# Antibody recognition of ferrous iron transport protein A

The target is ferrous iron transport protein A from Clostridium.

Target sequence: MGGIPLTFLNIGEKGIVEIIEGSDTITKRLYEMGINKGSNIEIVKNDFGPLIVSLTGSRIAISKGLAQKILINKR

Starting antibody Fv, with heavy (HC) and light (LC) chains each numbered sequentially: VH: QVQLVQSGAEVRKPGASVTVSCKTSGYTFLNYNLVWVRQAPGQGLEWMGVIQLSDGKTYFAQKFKGRVTLTRDTSTSTVFMELSSLRSDDTAIYYCARIRDDSIILSEDNAFHFWGQGTLVTVSS VL: DIVMTQSPLSLPVTPGEAASISCRSSQSLLVSGGYSFLDWYLQKPGQSPQLLIYLDSRRHTGVPHRFSGSGSGTEFTLKISRVEAEDVGVYYCMQTLHGFTFGQGTKVEIK

Folding the sequences together gives this model.
Amino acid sequence: MGGIPLTFLNIGEKGIVEIIEGSDTITKRLYEMGINKGSNIEIVKNDFGPLIVSLTGSRIAISKGLAQKILINKR
Amino acid sequence: QVQLVQSGAEVRKPGASVTVSCKTSGYTFLNYNLVWVRQAPGQGLEWMGVIQLSDGKTYFAQKFKGRVTLTRDTSTSTVFMELSSLRSDDTAIYYCARIRDDSIILSEDNAFHFWGQGTLVTVSS
Amino acid sequence: DIVMTQSPLSLPVTPGEAASISCRSSQSLLVSGGYSFLDWYLQKPGQSPQLLIYLDSRRHTGVPHRFSGSGSGTEFTLKISRVEAEDVGVYYCMQTLHGFTFGQGTKVEIK
């Protein structure tokens, strides 16, 4: 398994998406948000409630259940 | 039918501790989080901390770290807020409020939708 | 840390008059989709706060349409098109991006 779940990163930490685990439905939902292999993600908020990330200059809120499916290589 | 019912007013001396309870009903306890907000007399609102009810994890505003403890009792759907080492400037009304634990984006449940009635804590010598 | 600054702090109004309350954030609260992590609350005299607006501009269920929120990510406005007697109280903005921070409050009262 490559990478660590996105939910393991702390505020201000960055990573590059390595693998998206899960069904075609999960992969499609993440793609519609702009998230796929190679996406560069920074953590804006990771405490209570949804995970908030910065992606290509935009902030995106992701449920933690969905974010756990995103495996990243920390930078 | 969502209700957050808080325990009654308390009087304490400086240096003591106080515990305020927030008993919830009308919804699934573990699907939400509880925040604590206080308001000193004649002053504005100030967030203190939050407890995730699914796993008991807590997060605090920097000002309150080390003095506030949040705990839960899932069998009674009740959250307890303990404030220690009380000072006179801790005199305030303390509120609990509900937010969603892990929610659909763009939901009013991600805001402080439901509030307790407030609990006055007076710290005086 | 995000600082929230409201103005005015006191706003006397005549019933039927429009009212406008400003809130400034020290950092952008903007989220993709054109929303900001900014709520508005009303605390009527002797009551707990109540939610009016969430995500900058979305009205909470049951809030009258005379209340509207708008913002630019750092500057936010709550408008009341026609103030009614029941609208008196203290209005707070609150950022929800990094913890929670309330503005100082704006007291709206009838002249």
């Amino acid at each position: 398994m490559g990478g660590i779940p996105l939910t393991f990163l702390n505020i201000g930490e960055k990573g590059i998406v390595e693998i998206i685990e899960g069904s075609d439905t999960i992969t499609k939902r993440l793609y519609e948000m702009g998230i796929n292999k190679g996406s560069n993600i920074e953590i804006v908020k990771n405490d209570f409630g949804p995970l908030i990330v910065s992606l290509t200059g935009s902030r995106i809120a992701i449920s933690k259940g969905l974010a756990q499916k995103i495996l990243i290589n920390k930078r | 039918q969502v209700q957050l019912v808080q325990s009654g007013a308390e009087v304490r001396k400086p240096g003591a501790s106080v515990t305020v309870s927030c008993k919830t009903s009308g919804y699934t306890f573990l699907n939400y989080n509880l925040v604590w907000v206080r308001q000193a007399p004649g002053q504005g609102l100030e967030w203190m901390g939050v407890i995730q009810l699914s796993d008991g994890k807590t997060y605090f505003a920097q000002k309150f770290k080390g003095r506030v403890t949040l705990t839960r009792d899932t069998s009674t759907s009740t959250v307890f807020m303990e404030l220690s080492s009380l000072r006179s400037d801790d005199t305030a009304i303390y509120y609990c409020a509900r937010i969603r634990d892990d929610s659909i984006i763009l939901s009013e449940d991600n805001a402080f939708h439901f509030w307790g009635q407030g609990t006055l804590v007076t710290v005086s010598s | 840390d995000i600082v929230m600054t409201q103005s005015p702090l006191s706003l006397p109004v005549t019933p039927g008059e429009a009212a406008s309350i400003s809130c400034r954030s020290s950092q952008s609260l903007l989220v993709s989709g054109g929303y900001s992590f900014l709520d508005w609350y009303l605390q009527k005299p002797g009551q707990s706060p109540q939610l009016l607006i969430y995500l900058d501009s979305r009205r909470h269920t049951g809030v009258p349409h005379r209340f509207s929120g708008s913002g630019s990510g750092t500057e936010f406005t709550l408008k009341i098109s026609r103030v009614e007697a029941e609208d008196v109280g203290v209005y707070y903005c609150m950022q929800t991006l990094h913890g929670f921070t309330f503005g100082q409050g704006t007291k709206v009262e009838i002249k």

All structures and binding effects described here are computed, not measured.

## 1. HC 52 and 100, LC 32

Replacing HC glutamine 52 with glutamate, HC arginine 100 with lysine and LC serine 32 with leucine raises predicted affinity. The contacts offer little explanation: HC 52 still only grazes the target, HC 100 makes no steady contact, and LC 32 keeps its backbone hydrogen bond to target Arg59 and its packing against Ile60. This variant becomes the reference, the design on which each round builds and against which it is judged until a superior one appears.

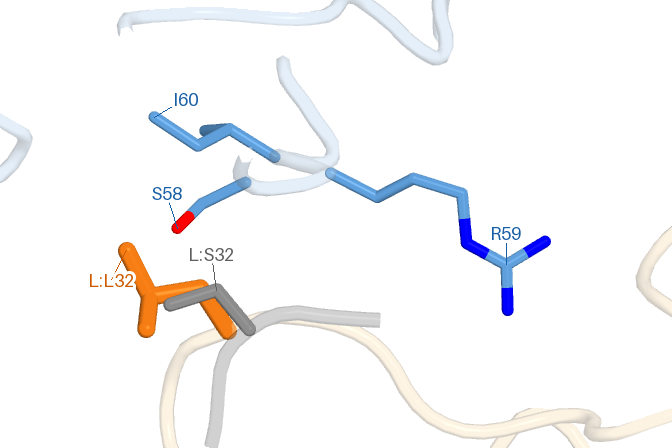
LC serine 32 to leucine beside target Ser58, Arg59 and Ile60, with the old side chain gray, the new orange and the target's residues blue. Throughout, dashed lines are the polar contacts of just the one model drawn; the discussion ignores those that don't recur across predictions.

## 2. HC 103, 107 and 108

With HC serine 103 to glutamate, serine 107 to methionine and glutamate 108 to aspartate, predicted affinity falls sharply. No reliable binding arrangement emerges. In the reference, these CDR-H3 serines hardly touch the target, whereas HC Glu108 lies against target Pro50, Ala61 and Ile62 and hydrogen-bonds to the Ser63 backbone. Aspartate may be too short for that role.

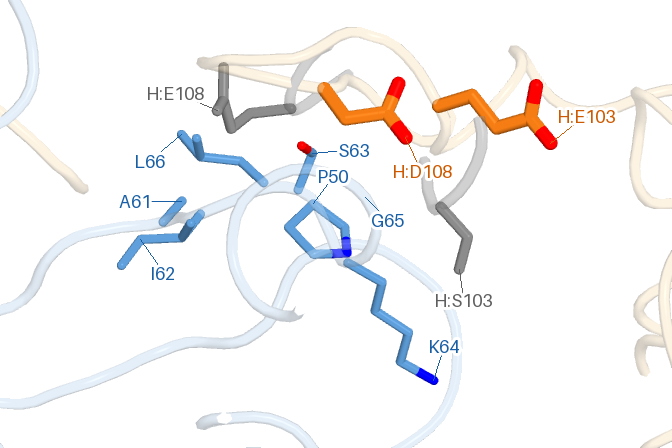
HC glutamate 108 to aspartate and serine 103 to glutamate near target Pro50 and Ala61 through Leu66.

## 3. HC 102 and 110, LC 98

The variant carrying HC aspartate 102 to isoleucine, HC asparagine 110 to glutamate and LC histidine 98 to leucine is predicted to bind more weakly. The antibody shifts, and HC 102 loses its hydrogen bonds to the backbone of target Lys64 and Gly65, retaining only contact with Pro50. That loss may outweigh the new packing of LC Leu98 against target Lys45. HC Glu110 finds no steady partner.

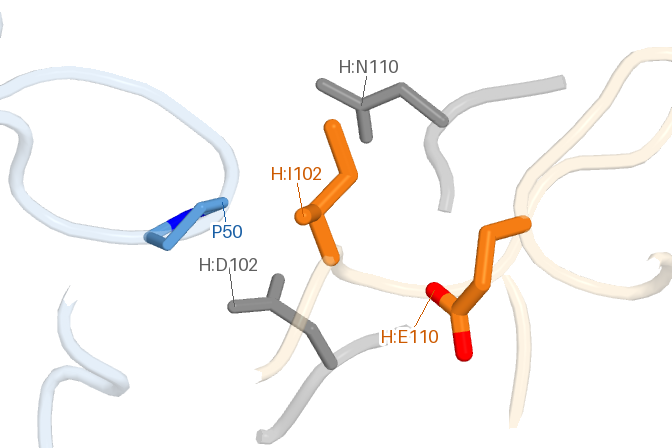
HC aspartate 102 to isoleucine and asparagine 110 to glutamate near target Pro50, with the old binder laid onto the new pose.

## 4. HC 105 and 110, LC 32 and 33

Together, HC isoleucine 105 to glutamate, HC asparagine 110 to glutamate, LC leucine 32 to lysine and LC glycine 33 to asparagine are predicted to boost binding. HC 105, previously marginal, forms a salt bridge with Arg29 on a target helix. In CDR-L1, Lys32 adds packing against target Ser58, while Asn33, where glycine had no steady contact, meets Ile60 and hydrogen-bonds to the Ala61 backbone. HC Glu110 remains unengaged. The added polar pairings plausibly help, and all four replacements enter the reference.

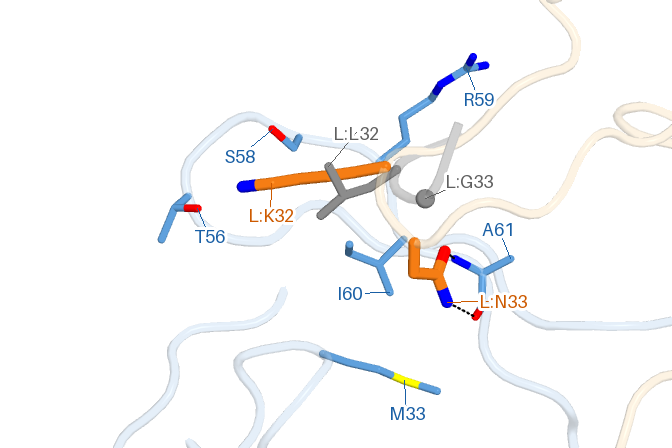
LC leucine 32 to lysine and glycine 33 to asparagine beside target Met33 and Ser58 through Ala61.

## 5. HC 102 and 104, LC 32 and 100

HC aspartate 102 to isoleucine, HC isoleucine 104 to leucine, LC lysine 32 to leucine and LC phenylalanine 100 to tyrosine give a design far inferior by the score. HC 104 loses target Leu66, LC 32 and 33 lose Ile60, and LC Tyr35 loses Ala61. HC 102 stays peripheral and LC 100 stays on target Phe48, so looser packing elsewhere is the likelier cause.

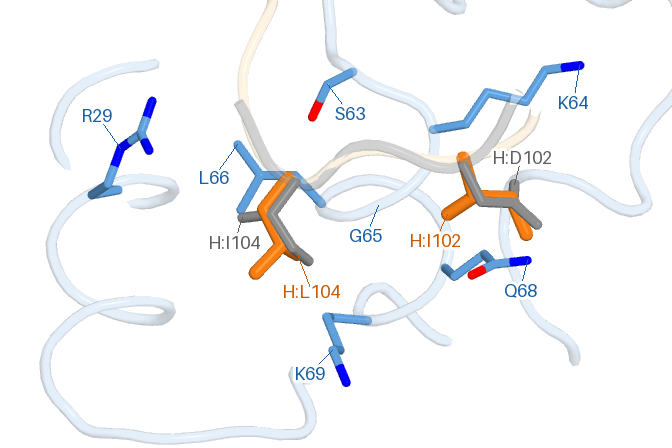
HC isoleucine 104 to leucine and aspartate 102 to isoleucine near target Arg29 and Ser63 through Leu66.

## 6. HC 101 and 102, LC 28 and 37

Predicted affinity drops steeply with HC aspartate 101 to tyrosine, HC aspartate 102 to glutamate, LC serine 28 to asparagine and LC phenylalanine 37 to serine. The modelled complex is too uncertain to interpret. In the reference, the aspartates merely brush the target and LC Ser28 bonds to target Arg59 through its backbone. LC Phe37 covers target Pro50, Ile52 and Ala61, a nonpolar patch that a small, polar serine would probably leave exposed.

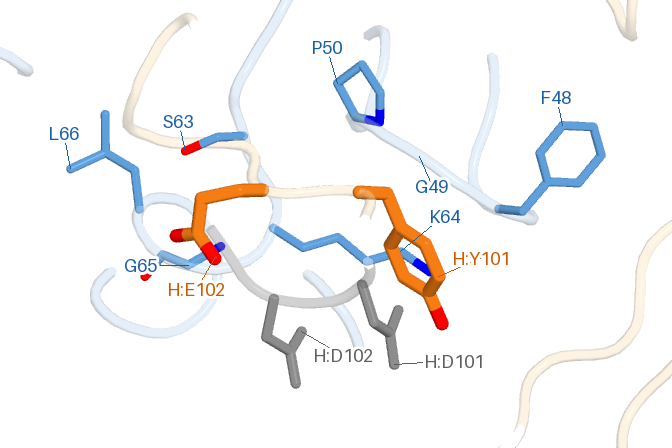
HC aspartate 101 to tyrosine and aspartate 102 to glutamate near target Phe48 through Pro50 and Ser63 through Leu66, with the variant laid onto the earlier pose.

## 7. HC 59 and 104, LC 33 and 97

Combining HC tyrosine 59 to asparagine, HC isoleucine 104 to histidine, LC asparagine 33 to valine and LC leucine 97 to tyrosine is predicted to diminish binding greatly. No dependable placement is found. All four original residues engage the target: HC Tyr59 at Asp47 and Phe48, HC Ile104 at Ser63, Gly65 and Leu66, LC Asn33 at Ile60 and Ala61, and LC Leu97 at Ile52. Any of these replacements could be responsible.

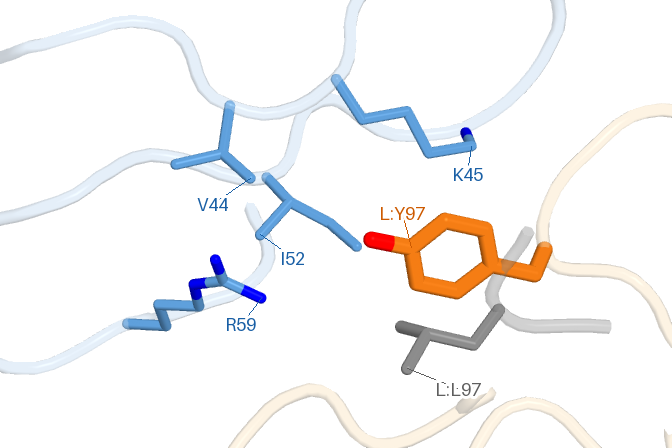
LC leucine 97 to tyrosine near target Val44, Lys45, Ile52 and Arg59.

## 8. HC 52

HC glutamate 52 to leucine, alone, is superior by the score and joins the reference. This CDR-H2 position gives up a salt bridge to target Lys64 for glancing contact with Asp47 and Phe48. Leucine may suit the aromatic ring better, and it removes a negative charge near target Asp47. A salt bridge need not repay the cost of stripping water from its charges.

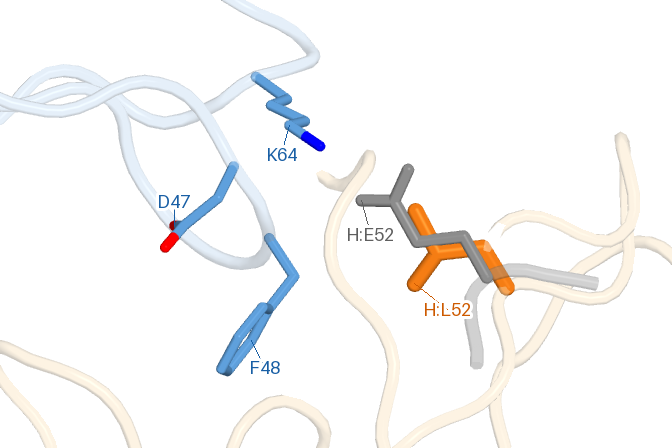
HC glutamate 52 to leucine near target Asp47, Phe48 and Lys64.

## 9. HC 101 and 107, LC 98

With HC aspartate 101 to lysine, HC serine 107 to phenylalanine and LC histidine 98 to leucine, the antibody is predicted to bind more tightly. It also shifts. HC 101 surrenders its bonds to target Gly49 and Lys64, but the previously idle HC 107 now rests on Pro50 and Ala61, and LC Leu98 packs against Lys45. HC Leu106 takes over backbone bonding to target Ser63 and reaches Leu66, while HC Glu110 meets Pro50. Added nonpolar packing seems to outweigh the lost bonds. All three replacements are carried forward.

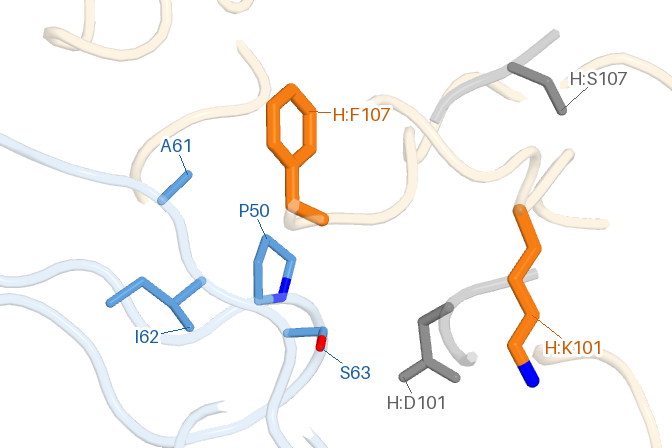
HC aspartate 101 to lysine and serine 107 to phenylalanine with target Pro50 and Ala61 through Ser63, the old binder laid onto the new pose.

## 10. HC 30, LC 36 and 100

HC leucine 30 to threonine, LC serine 36 to asparagine and LC phenylalanine 100 to tyrosine leave predicted affinity about level. The first two positions have no steady target contact, and either aromatic ring at LC 100 packs against target Phe48. The reference stands.

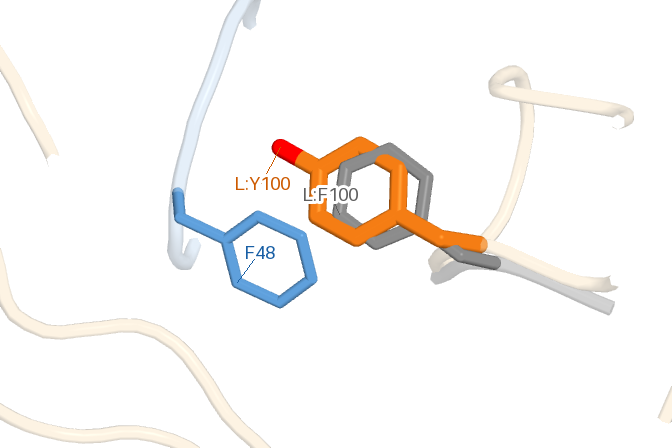
LC phenylalanine 100 to tyrosine beside target Phe48.

## 11. HC 54, 103 and 112

Changing HC serine 54 to aspartate, serine 103 to proline and phenylalanine 112 to isoleucine is roughly neutral by the score. None touches the target steadily, before or after. LC Asn33 gains packing against target Ala61, but the variant is not adopted.

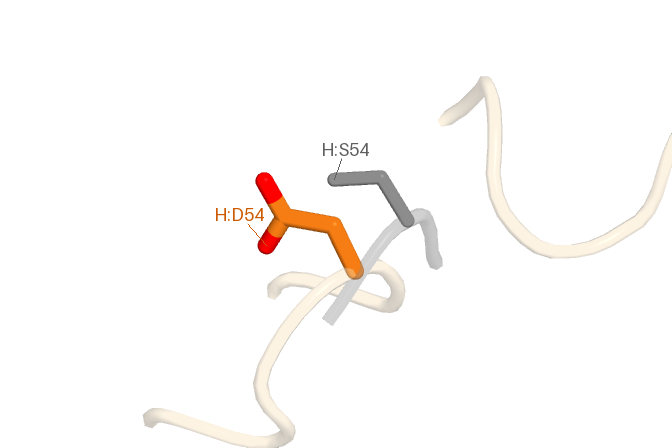
HC serine 54 to aspartate, with no target residue close enough to draw.

## 12. HC 99

HC isoleucine 99 to valine is predicted to diminish binding severely. Neither residue steadily touches the target, so the contacts do not explain this. The extra carbon of isoleucine may support CDR-H3 from within.

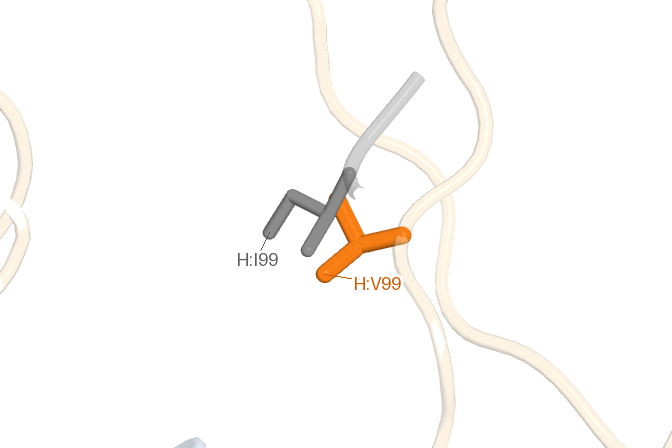
HC isoleucine 99 to valine, with no target residue near enough to show.

## 13. HC 50, LC 33 and 97

After HC valine 50 to isoleucine, LC asparagine 33 to phenylalanine and LC leucine 97 to tryptophan, predicted binding is much weaker. HC 50 keeps target Phe48, and LC Trp97 extends from Ile52 to Arg59. However, LC 33 loses target Met33 and its hydrogen bond to Ala61, and HC Leu106 leaves Leu66. The larger side chains may force the accompanying shift, for which new hydrogen bonds elsewhere do not compensate.

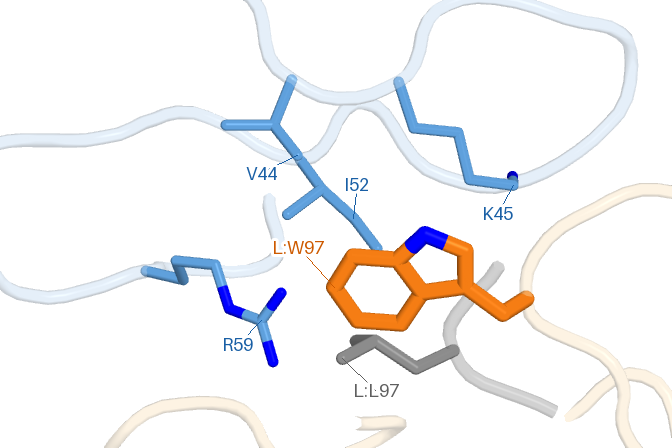
LC leucine 97 to tryptophan near target Val44, Lys45, Ile52 and Arg59.

## 14. HC 105 and 107, LC 33

HC glutamate 105 to proline, HC phenylalanine 107 to methionine and LC asparagine 33 to glycine lower predicted affinity substantially. All three positions disengage, forfeiting the salt bridge to target Arg29, the packing on Pro50 and Met33, and the contacts with Ala61. HC Leu106 also loses its backbone bond to target Ser63, perhaps because the neighboring proline constrains the loop.

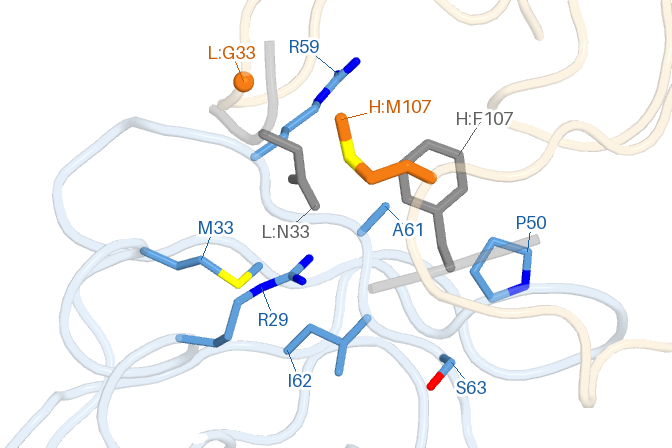
HC phenylalanine 107 to methionine and LC asparagine 33 to glycine near target Arg29, Met33, Pro50 and Ala61.

## 15. HC 105 and 107, LC 33 and 100

A design with HC glutamate 105 to proline, HC phenylalanine 107 to methionine, LC asparagine 33 to leucine and LC phenylalanine 100 to tyrosine is far inferior by the score. The salt bridge and HC 107 packing again disappear, while LC Tyr100 keeps target Phe48. LC Leu33 only skims target Met33 and lacks the amide to bond with Ala61, suggesting that size alone cannot substitute for asparagine.

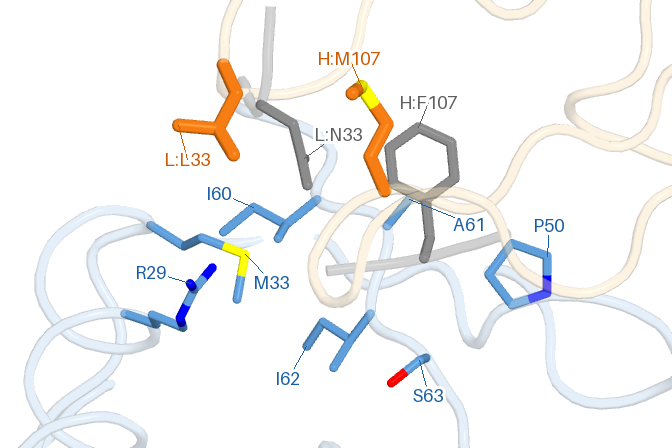
HC phenylalanine 107 to methionine and LC asparagine 33 to leucine near target Met33, Pro50 and Ala61.

## 16. HC 55 and 108, LC 32

With HC aspartate 55 to asparagine, HC glutamate 108 to aspartate and LC lysine 32 to leucine, predicted affinity falls. Both HC positions have little or no target contact. LC Leu32 keeps target Ser58, Arg59 and Ile60 but cannot reproduce lysine's hydrogen bond to the Met33 backbone. LC 32 and 33 also stop packing on that methionine, a plausible source of the decline.

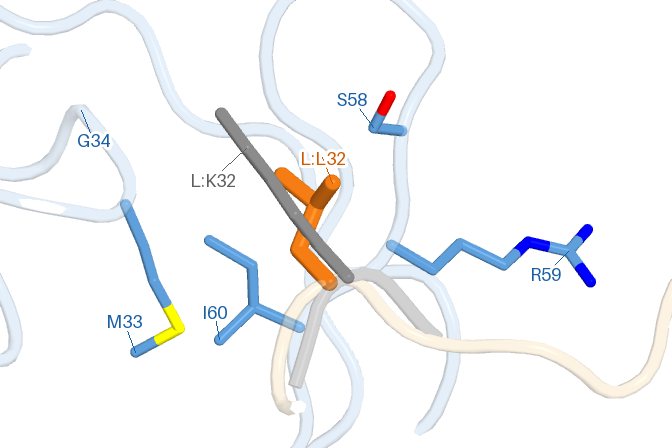
LC lysine 32 to leucine near target Met33 and Ser58 through Ile60.

## 17. HC 110

The single replacement HC glutamate 110 to lysine is predicted to bind far more weakly. Its contact moves from target Pro50 to Gly49, while HC Glu105 loses packing on Arg29 and LC Lys32 lets go of Met33. Reversing the charge may unsettle the loops or repel nearby target Lys45.

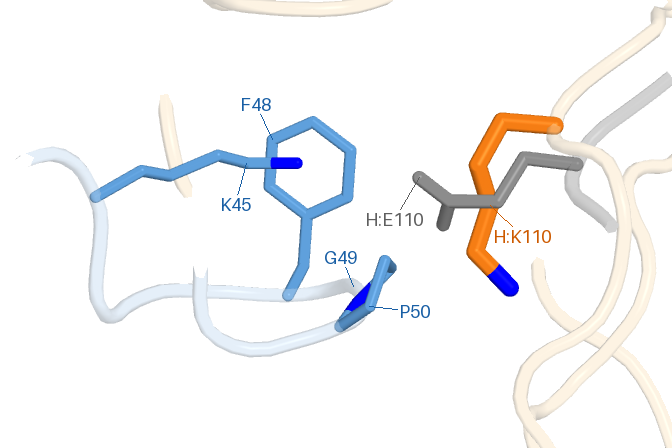
HC glutamate 110 to lysine near target Lys45 and Phe48 through Pro50.

## 18. HC 107

HC phenylalanine 107 to tyrosine causes a large fall in predicted affinity. The ring still lies on target Pro50 and Ala61, though LC Asn33 loses packing against Met33. These modest changes hardly explain the drop; the added hydroxyl may be poorly accommodated on this nonpolar surface.

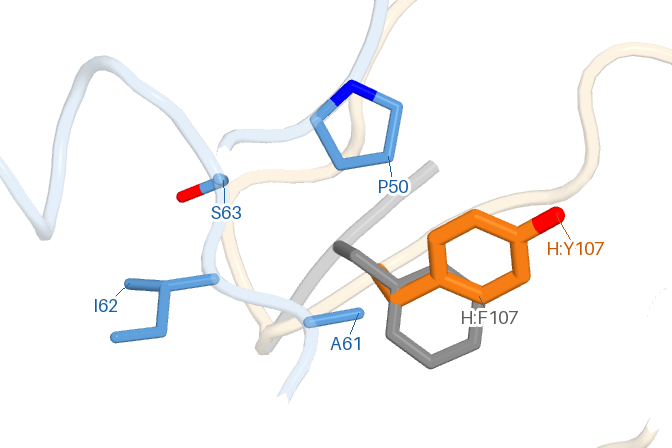
HC phenylalanine 107 to tyrosine beside target Pro50 and Ala61 through Ser63.

## The resulting design

The best design comes from round 9. It is far superior to the start by the score, and its interface is predicted with confidence. It acquires HC Leu52, Lys100, Lys101, Glu105, Phe107 and Glu110, and LC Lys32, Asn33 and Leu98.

Final sequence: VH: QVQLVQSGAEVRKPGASVTVSCKTSGYTFLNYNLVWVRQAPGQGLEWMGVILLSDGKTYFAQKFKGRVTLTRDTSTSTVFMELSSLRSDDTAIYYCARIKKDSIELFEDEAFHFWGQGTLVTVSS VL: DIVMTQSPLSLPVTPGEAASISCRSSQSLLVKNGYSFLDWYLQKPGQSPQLLIYLDSRRHTGVPHRFSGSGSGTEFTLKISRVEAEDVGVYYCMQTLLGFTFGQGTKVEIK

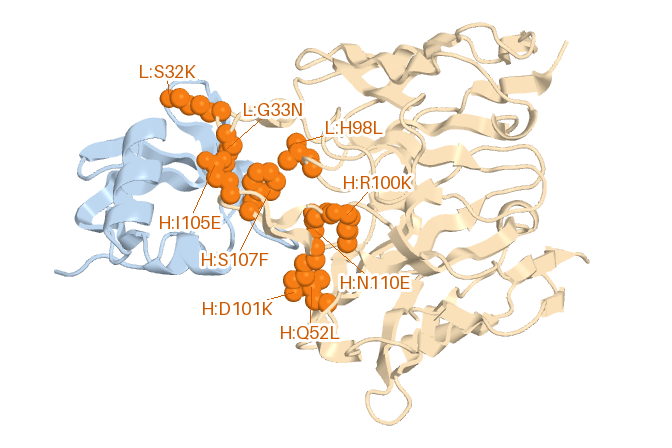
The whole final complex, with the target pale blue, the binder pale orange and side chains that differ from the start as orange spheres.

## What the target asks of a binder

The predictions favor a hydrophobic enclosure for target Phe48, built from HC Trp47, Val50, Leu52 and Tyr59 and an aromatic ring at LC 100. They favor further nonpolar packing from HC Phe107 on target Pro50 and Ala61, LC Phe37 on Ala61, LC Leu97 on Ile52 and LC Leu98 on Lys45.

The preferred polar contacts are specific. An acid at HC 105 pairs with target Arg29, and HC Leu106 bonds backbone to backbone with Ser63. LC Lys32 bonds to the target backbone at Met33 and Arg59, LC Asn33 to that at Ala61, and LC Gln27 to Arg59. Most of these preferences rest on combined replacements or modelled contacts alone.

Single replacements give firmer guidance: the predictions favor leucine over glutamate at HC 52, and disfavor valine at HC 99, tyrosine at HC 107 and lysine at HC 110. Less directly, they advise against proline at HC 105, large aromatics at LC 97 and giving up the polar side chains at LC 32 and 33.